Redesigning a nanobody against TonB

The target is the energy transducer TonB from the Acinetobacter calcoaceticus/baumannii complex.

Target sequence: MGPPLTIVEAEKYKQQYQKKIFKIWDVPPSSIGMSASVKVFLSDSGEIEQIIFLDKEDPKFKSSIEKAIWRASPFVLPSNPEVRKQVRKFNIKFVAK

Starting nanobody, numbered sequentially along the chain: EVQLVESGGGQVETGGSLRLSCQASGSISSFHVLAWFRQRPGKEREFVATIFVEDGRITYGSSVKGRFTISRDNAKSTVYLQMNSLKPEDTAVYYCYALGDDDSSWGQGTQVTVSS

A model of the two together, with the target as the first chain:
Amino acid sequence: MGPPLTIVEAEKYKQQYQKKIFKIWDVPPSSIGMSASVKVFLSDSGEIEQIIFLDKEDPKFKSSIEKAIWRASPFVLPSNPEVRKQVRKFNIKFVAK
Amino acid sequence: EVQLVESGGGQVETGGSLRLSCQASGSISSFHVLAWFRQRPGKEREFVATIFVEDGRITYGSSVKGRFTISRDNAKSTVYLQMNSLKPEDTAVYYCYALGDDDSSWGQGTQVTVSS
Repeated sequence: MGPPLTIVEAEKYKQQYQKKIFKIWDVPPSSIGMSASVKVFLSDSGEIEQIIFLDKEDPKFKSSIEKAIWRASPFVLPSNPEVRKQVRKFNIKFVAK
Repeated sequence: EVQLVESGGGQVETGGSLRLSCQASGSISSFHVLAWFRQRPGKEREFVATIFVEDGRITYGSSVKGRFTISRDNAKSTVYLQMNSLKPEDTAVYYCYALGDDDSSWGQGTQVTVSS
């Protein structure tokens, strides 16, 4: 049996958010080979509330990621309340290639 | 390295007003984002207000919209937060945030206490 439909729908929205962020991300040449795991928290209107880096990162690499996330905001939230709750907190891994 | 120093916090009665200032050690026109966040007792740090420097877009948290105003004075390298119609729920440490090309910076925070 597959996961609940609300989880599947939430994952589709989170993938769209990640794609939007990655499209905007200007990877600094000095950051090639670095990676970061980041948690993003959104308001009920899809605005940035928090950006949490799970580990300490090189300042330029970190700033490029923060810039991409801010520039991608606000994010469109689904109308279903259960799905909205799930997409307002999402994880994303940045890999500088 | 840019340093940010907040000032203007203090105690005020419900319905009162305060103006917070955030002095930057360098030009604020070179940043991408200037913002205020707050941390209420027992809560995670949360968004209050943002200026997107490149296009001038301003956004507010839903709980403060209509009551708080973010602004800046580039000549003084200062970001402001005008807080009107204050409520006890606005009691928090308020932090200034700036995002540049090479680093992001936070201030040390200034305490705002709104008494009922």

Every structure and binding outcome here is a computed prediction, and none has been measured.

The first variant is D102T, in the nanobody's CDR3 loop. D102 makes a salt bridge and a backbone hydrogen bond with TonB's K60. How does D102T affect the thermodynamic favourability of binding?

Prediction: It is essentially unaffected, and the starting design remains the running best. Threonine only grazes TonB's P59, K60 and S63, which suggests that the bonds to K60 contribute little.

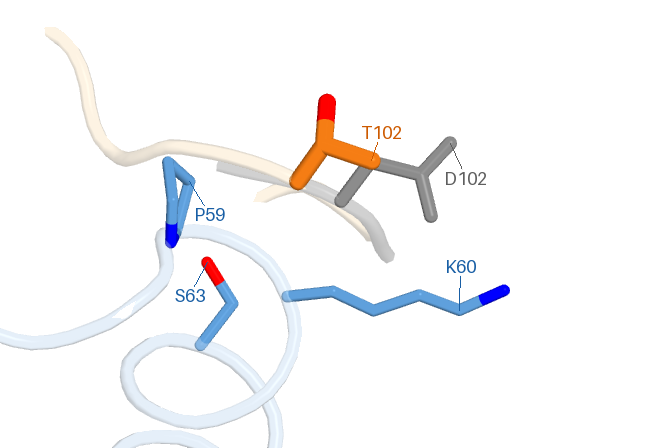
D102T, with the old side chain in gray, the new one in orange, and TonB's P59, K60 and S63 in blue. Here and below, any dashes link polar atoms that lie close in one sampled model; the text follows the consensus of the predictions, so the two can differ.

Next comes F31L/H32D/F52L/D102G. In CDR1, F31 has no stable partner and H32 rests against TonB's K67. F52, in CDR2, lies on TonB's W70, and D102 pairs with TonB's K60. How is binding affected?

Prediction: Very negatively. No reliable binding pose emerges. Glycine may loosen CDR3, but any of the four replacements could be responsible.

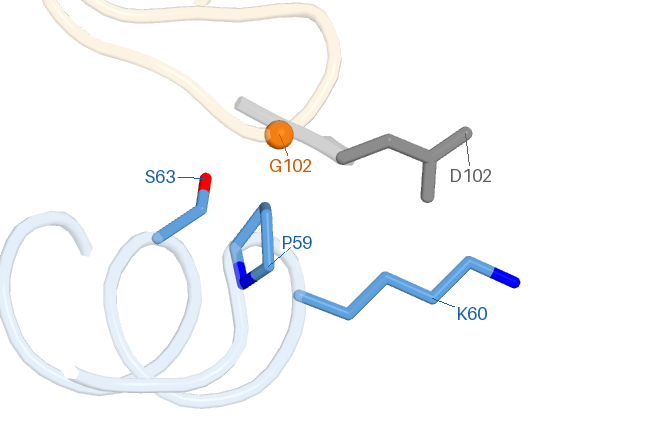
D102G beside TonB's P59, K60 and S63.

S104, in CDR3, hydrogen bonds to E66 on a TonB helix. Does S104K make this nanobody a better binder?

Prediction: No, a much worse one, with no convincing placement on the target. Lysine near glutamate looks attractive on paper, and the contacts do not explain the loss.

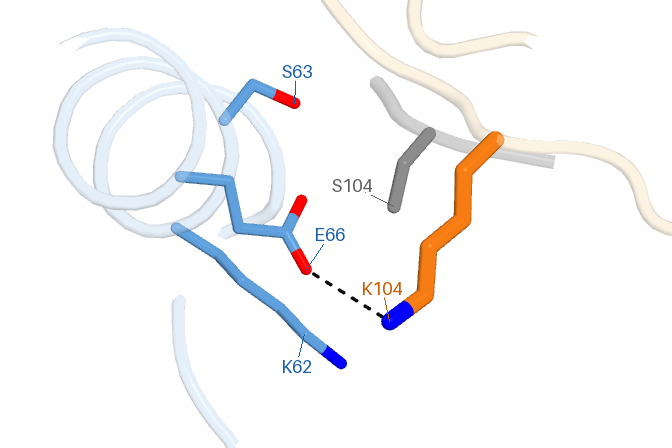
S104K with TonB's K62, S63 and E66.

The nanobody's F52 and Y97 both press against TonB's W70. Its L99 lies across TonB's S63, E66 and K67, while its D101 only brushes the target. Does F52Y/Y97F/L99W/D101Q gain or lose affinity?

Prediction: It loses a great deal, and the pose becomes uncertain. Tryptophan may be too bulky for the leucine's place against the helix, though this variant does not isolate that effect.

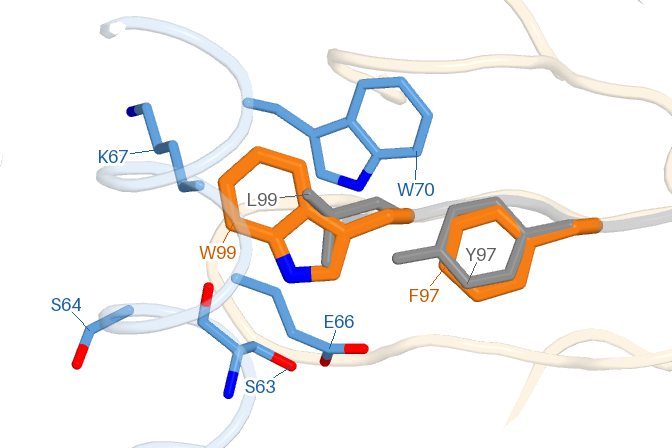
L99W and Y97F, laid onto the earlier design's pose, near TonB's S63, E66, K67 and W70.

In F52L/G100T/D103S/S104K, the outgoing residues meet TonB at W70 (F52), at S63 (G100 faintly, D103 through a backbone hydrogen bond) and at E66 (S104). Does this combination cost us anything in binding?

Prediction: No, it gains a lot and becomes the running best. L52 stays against TonB's W70. T100 adds a backbone hydrogen bond to TonB's S63, and S103 keeps the existing one. K104 lies against TonB's E66 and forms a salt bridge with it, while the unchanged D102 settles onto TonB's P59.

Since S104K alone is predicted to hurt, the lysine seems to depend on its company. Perhaps the neighbouring replacements shape CDR3 so that it can reach the glutamate, but no single change can take the credit.

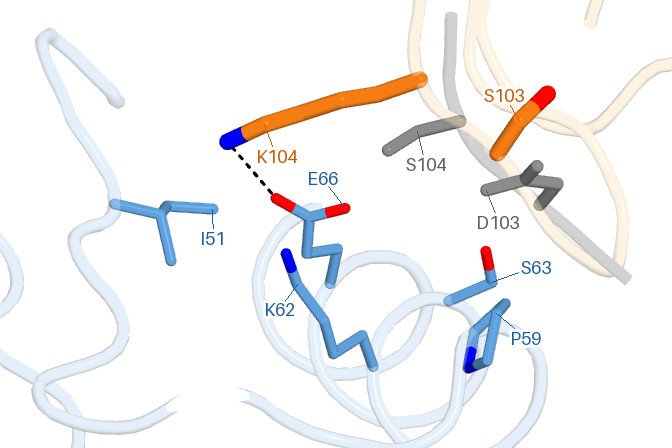
S104K and D103S with TonB's P59, K62, S63 and E66.

With those four replacements carried forward, the nanobody's L99 still lies across TonB's S63, E66 and K67. What does L99M do to the favourability of binding?

Prediction: It goes down sharply, leaving no dependable pose. Methionine is also hydrophobic, but it is unbranched and more flexible, so the site may need leucine's particular shape.

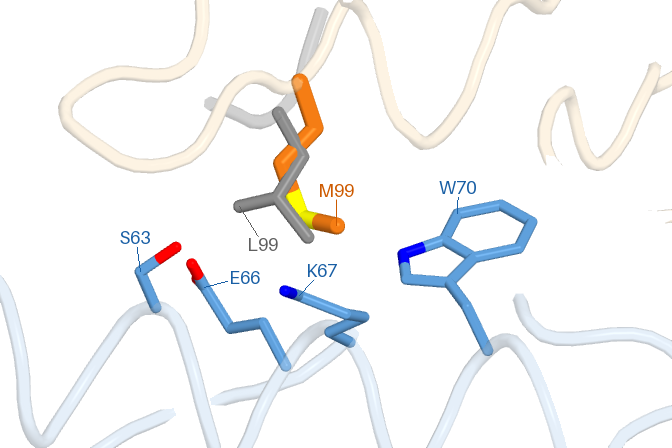
L99M among TonB's S63, E66, K67 and W70.

In the running best, Y97 rests on TonB's W70 and hydrogen bonds to it, and K104 pairs with TonB's E66. How does binding respond to Y97L/K104N?

Prediction: Very negatively, and the complex cannot be modelled with confidence. Leucine lacks tyrosine's ring and hydroxyl, and asparagine lacks lysine's charge and reach. Either loss could account for the result.

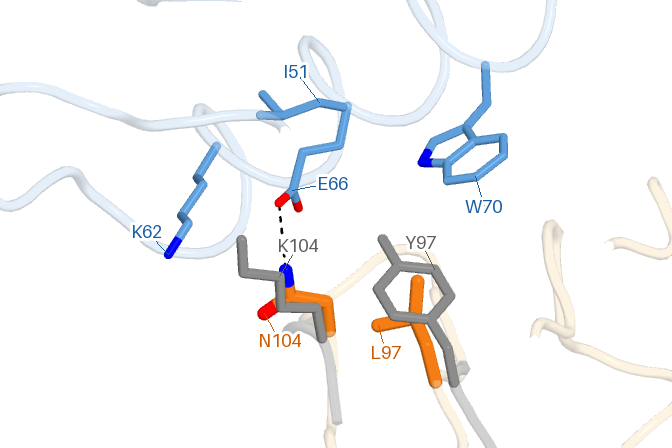
K104N and Y97L near TonB's I51, K62, E66 and W70.

K104L replaces only the lysine that forms the salt bridge with TonB's E66. Does it make a better binder?

Prediction: No, a far worse one. Leucine touches TonB's K62 and E66, but the salt bridge is gone and the pose shifts. The nanobody's D101 and D102 lose their backbone hydrogen bonds to TonB's S63, and D102 leaves TonB's P59. In this version of CDR3, the charge pair appears to hold the rest of the loop in place.

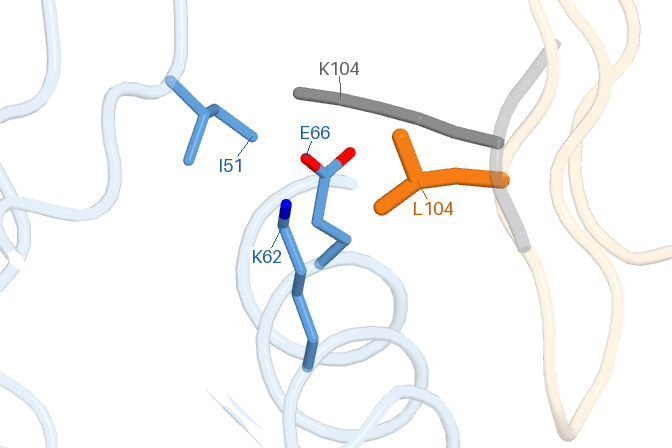
K104L with TonB's I51, K62 and E66.

D55, in CDR2, makes no lasting contact with the target. Does the D55E variant gain or lose affinity?

Prediction: It gains affinity and becomes the running best. E55 lies against TonB's R71 and forms a salt bridge with it. The charge is unchanged, so the likely reason is reach: glutamate's extra methylene carries the carboxylate to the arginine.

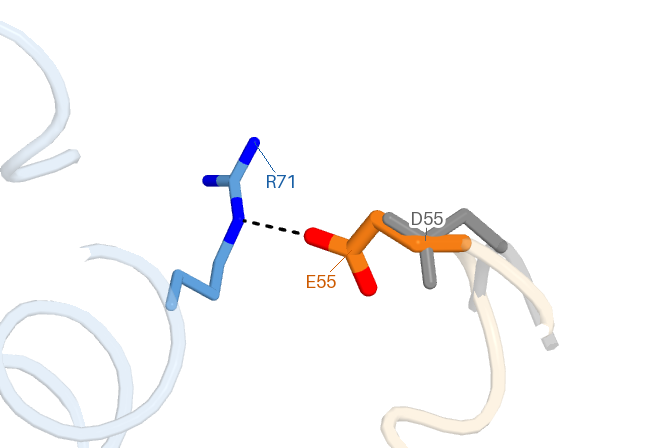
D55E and TonB's R71.

Also in CDR2, T50 sits against TonB's W70, and T59 just grazes E47 in a TonB loop. Does T50F/T59H cost us any binding?

Prediction: No, binding improves, and both replacements join the running best. F50 keeps the contact with W70, while H59 hydrogen bonds to TonB's E47 and rests against both E47 and P74. TonB's R71 now lies against the nanobody's L52 instead of E55, although its salt bridge to E55 survives. The larger side chains plausibly cover this surface more fully, but their contributions cannot be separated.

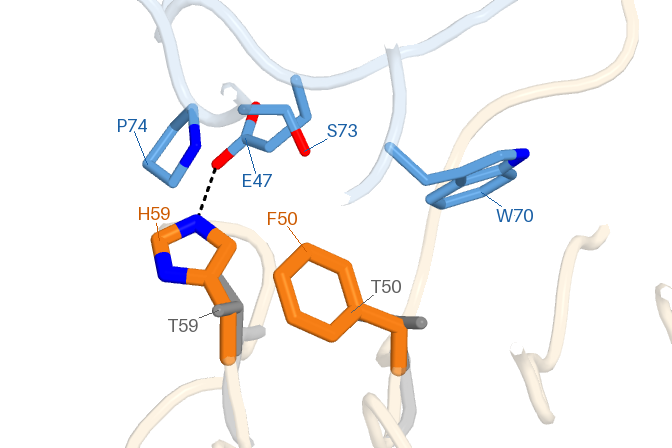
T59H and T50F with TonB's E47, W70, S73 and P74.

The nanobody's L52 now touches TonB's W70 and R71, and its R57 hydrogen bonds to the target backbone at R71 and S73. How does L52Y/R57E affect the favourability of binding?

Prediction: It drops steeply, with no trustworthy pose. Glutamate cannot donate hydrogen bonds to backbone carbonyls as arginine can, and tyrosine may crowd the space beside W70.

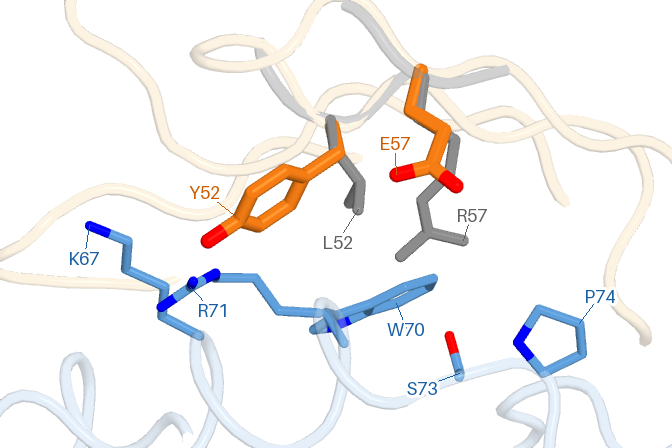
L52Y and R57E, laid onto the earlier design's pose, near TonB's W70, R71 and S73.

Back in CDR3, L99 lies against TonB's E66 and K67, and D102 against TonB's P59. How is binding affected by L99Y/D102Y?

Prediction: It suffers badly, and the nanobody finds no clear position. L99Y is the likelier cause, given that even methionine is poorly tolerated there, but D102Y may contribute.

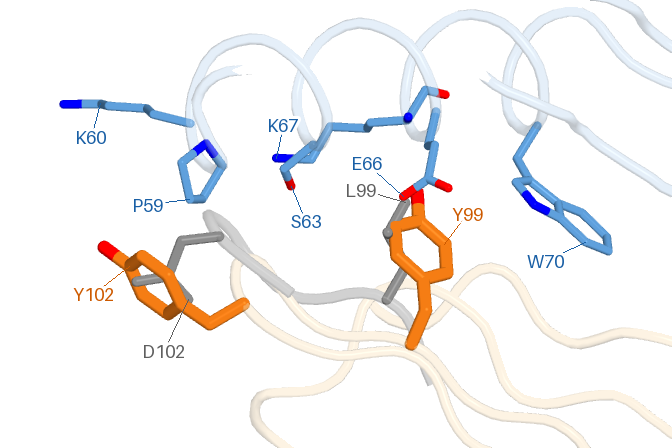
L99Y and D102Y with TonB's P59, S63, E66 and K67.

R57I/K104H replaces the arginine that bonds to TonB's backbone and the lysine that pairs with TonB's E66. Is the result a better binder?

Prediction: No, a much worse one. I57 makes no stable contact, and the nearby H59 loses its hold on TonB's E47. H104 touches TonB's E66 and hydrogen bonds to it, but forms no salt bridge. A mostly neutral histidine is probably a weak substitute for lysine, and R57 may help to position the rest of CDR2.

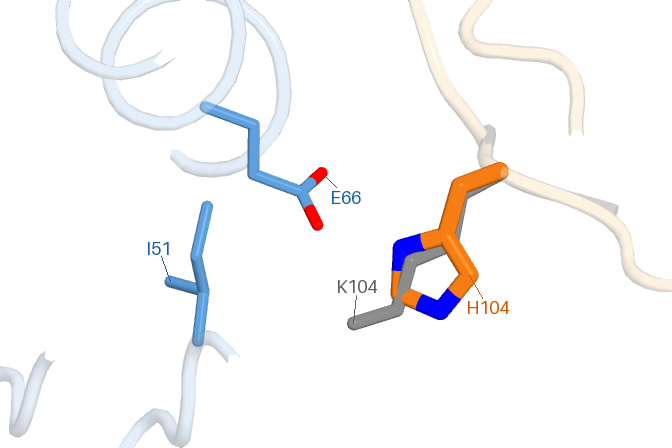
K104H beside TonB's I51 and E66.

L52F/R57N restores the original phenylalanine where leucine meets TonB's W70 and R71, and shortens the side chain that bonds to the target backbone. Does this variant gain or lose affinity?

Prediction: It loses heavily, and no credible complex forms. Asparagine can donate hydrogen bonds but may not reach far enough. Phenylalanine fits at position 52 in the starting design, though it could have less room now that F50 is present.

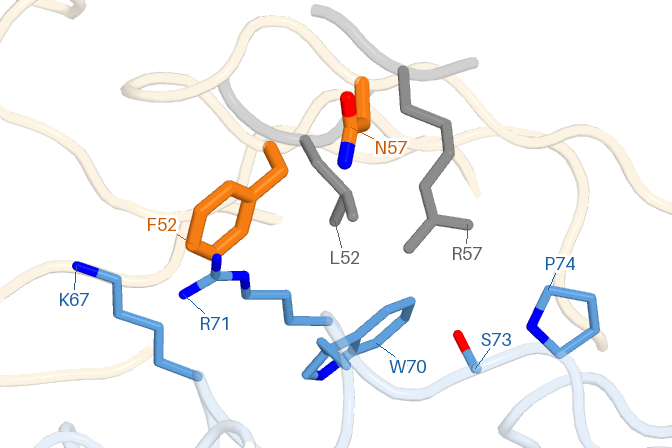
L52F and R57N near TonB's W70, R71 and S73.

E55D/H59T returns two positions to their starting residues. E55 pairs with TonB's R71, and H59 contacts TonB's E47 and P74. Does the reversal cost us anything?

Prediction: Yes, much binding is lost. D55 has no steady partner, T59 only brushes E47 and P74, and L52 slips off TonB's W70. New salt bridges, from the nanobody's E54 to TonB's R71 and from its D101 to TonB's K60, do not make up the difference. This supports the idea that reach matters in CDR2.

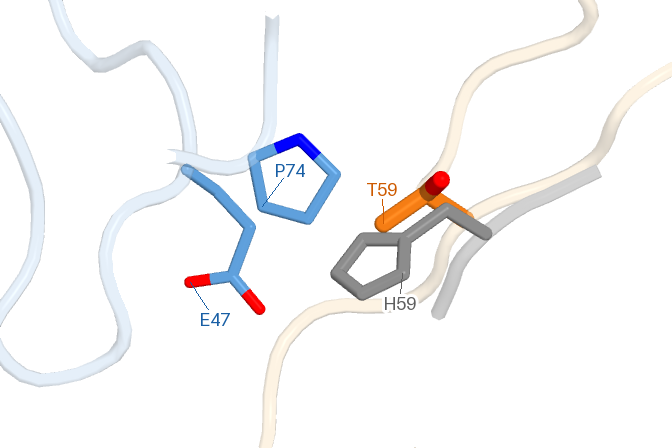
H59T with TonB's E47 and P74.

The nanobody's L99 rests on TonB's E66 and K67, and its neighbour T100 makes a backbone hydrogen bond to TonB's S63. What happens to the favourability of binding with L99Y/T100I?

Prediction: It falls a long way, and the pose is unresolved. A ring at position 99 again looks like a poor fit, although isoleucine may also disturb the loop.

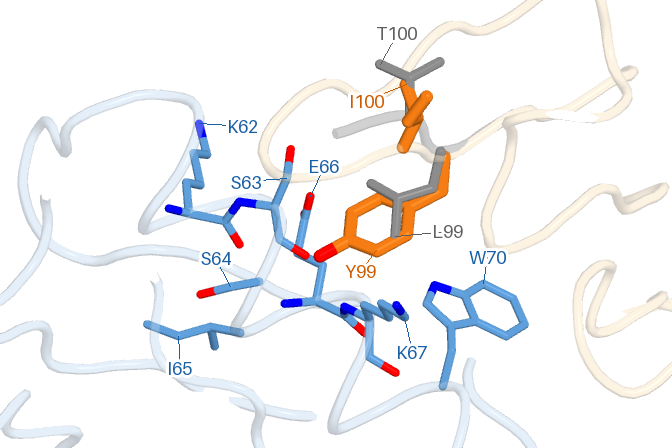
L99Y and T100I, laid onto the earlier design's pose, near TonB's S63, E66, K67 and W70.

In the running best, D102 sits against TonB's P59. How does D102T affect binding in this setting?

Prediction: Hardly at all, so the running best keeps D102. Threonine only skims TonB's P59 and S63, suggesting again that little depends on this aspartate.

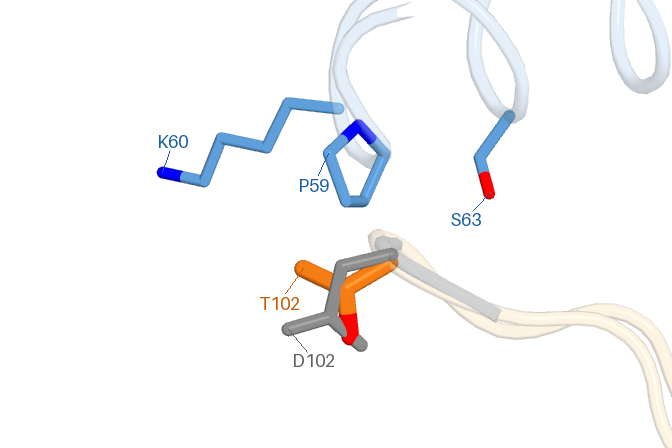
D102T beside TonB's P59, K60 and S63.

H32Y/R57Y/Y97I/D102I spans all three CDRs. The outgoing residues meet TonB at K67 (H32), the backbone of R71 and S73 (R57), W70 (Y97) and P59 (D102). Does it make the nanobody a better binder?

Prediction: No, a far worse one, with no well-defined pose. Losing R57's hydrogen bonds and Y97's ring are plausible causes, but the four effects cannot be untangled.

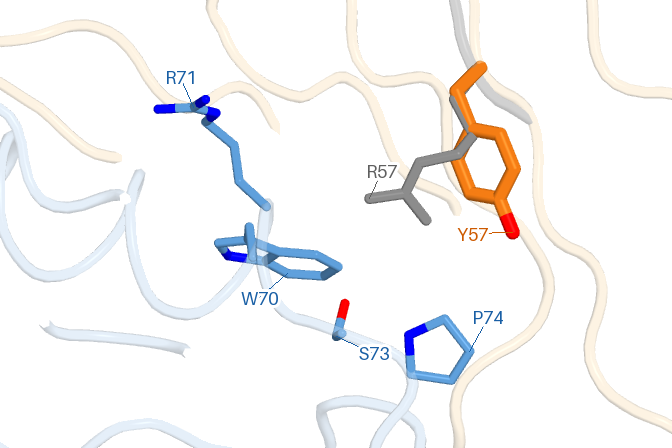
R57Y, laid onto the earlier design's pose, with TonB's W70, R71, S73 and P74.

The best design overall carries T50F/F52L/D55E/T59H/G100T/D103S/S104K. It is predicted to bind far better than the starting nanobody, and its interface is modelled with confidence.

Final sequence: EVQLVESGGGQVETGGSLRLSCQASGSISSFHVLAWFRQRPGKEREFVAFILVEEGRIHYGSSVKGRFTISRDNAKSTVYLQMNSLKPEDTAVYYCYALTDDSKSWGQGTQVTVSS

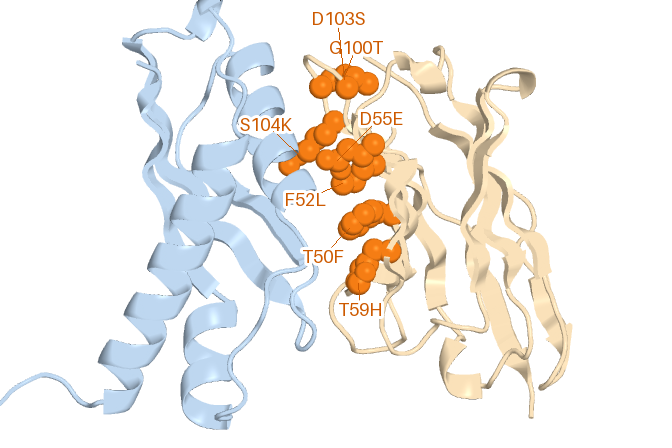
The final complex, with TonB in pale blue, the nanobody in pale orange, and side chains that differ from the start as orange spheres.

The predictions favor a binder that surrounds TonB's W70 with hydrophobic and aromatic side chains, here V33, F37, F47, F50, L52 and Y97, the last also supplying a hydrogen bond. Around that core, they favor polar side chains long enough to reach their partners: glutamate at 55 for TonB's R71, arginine at 57 for the target backbone at R71 and S73, and histidine at 59 for TonB's E47 and P74.

In CDR3, the preference is for leucine at 99 against TonB's E66 and K67, backbone hydrogen bonds to TonB's S63, and lysine at 104 to pair with TonB's E66. That lysine is favored alongside F52L/G100T/D103S and disfavored on its own. Position 102 accepts aspartate or threonine about equally.

The predictions argue against methionine or an aromatic ring at 99, and against a neutral residue at 104 once the salt bridge is established. They also favor leaving R57 and Y97 alone, with the caveat that both are only ever replaced together with other residues.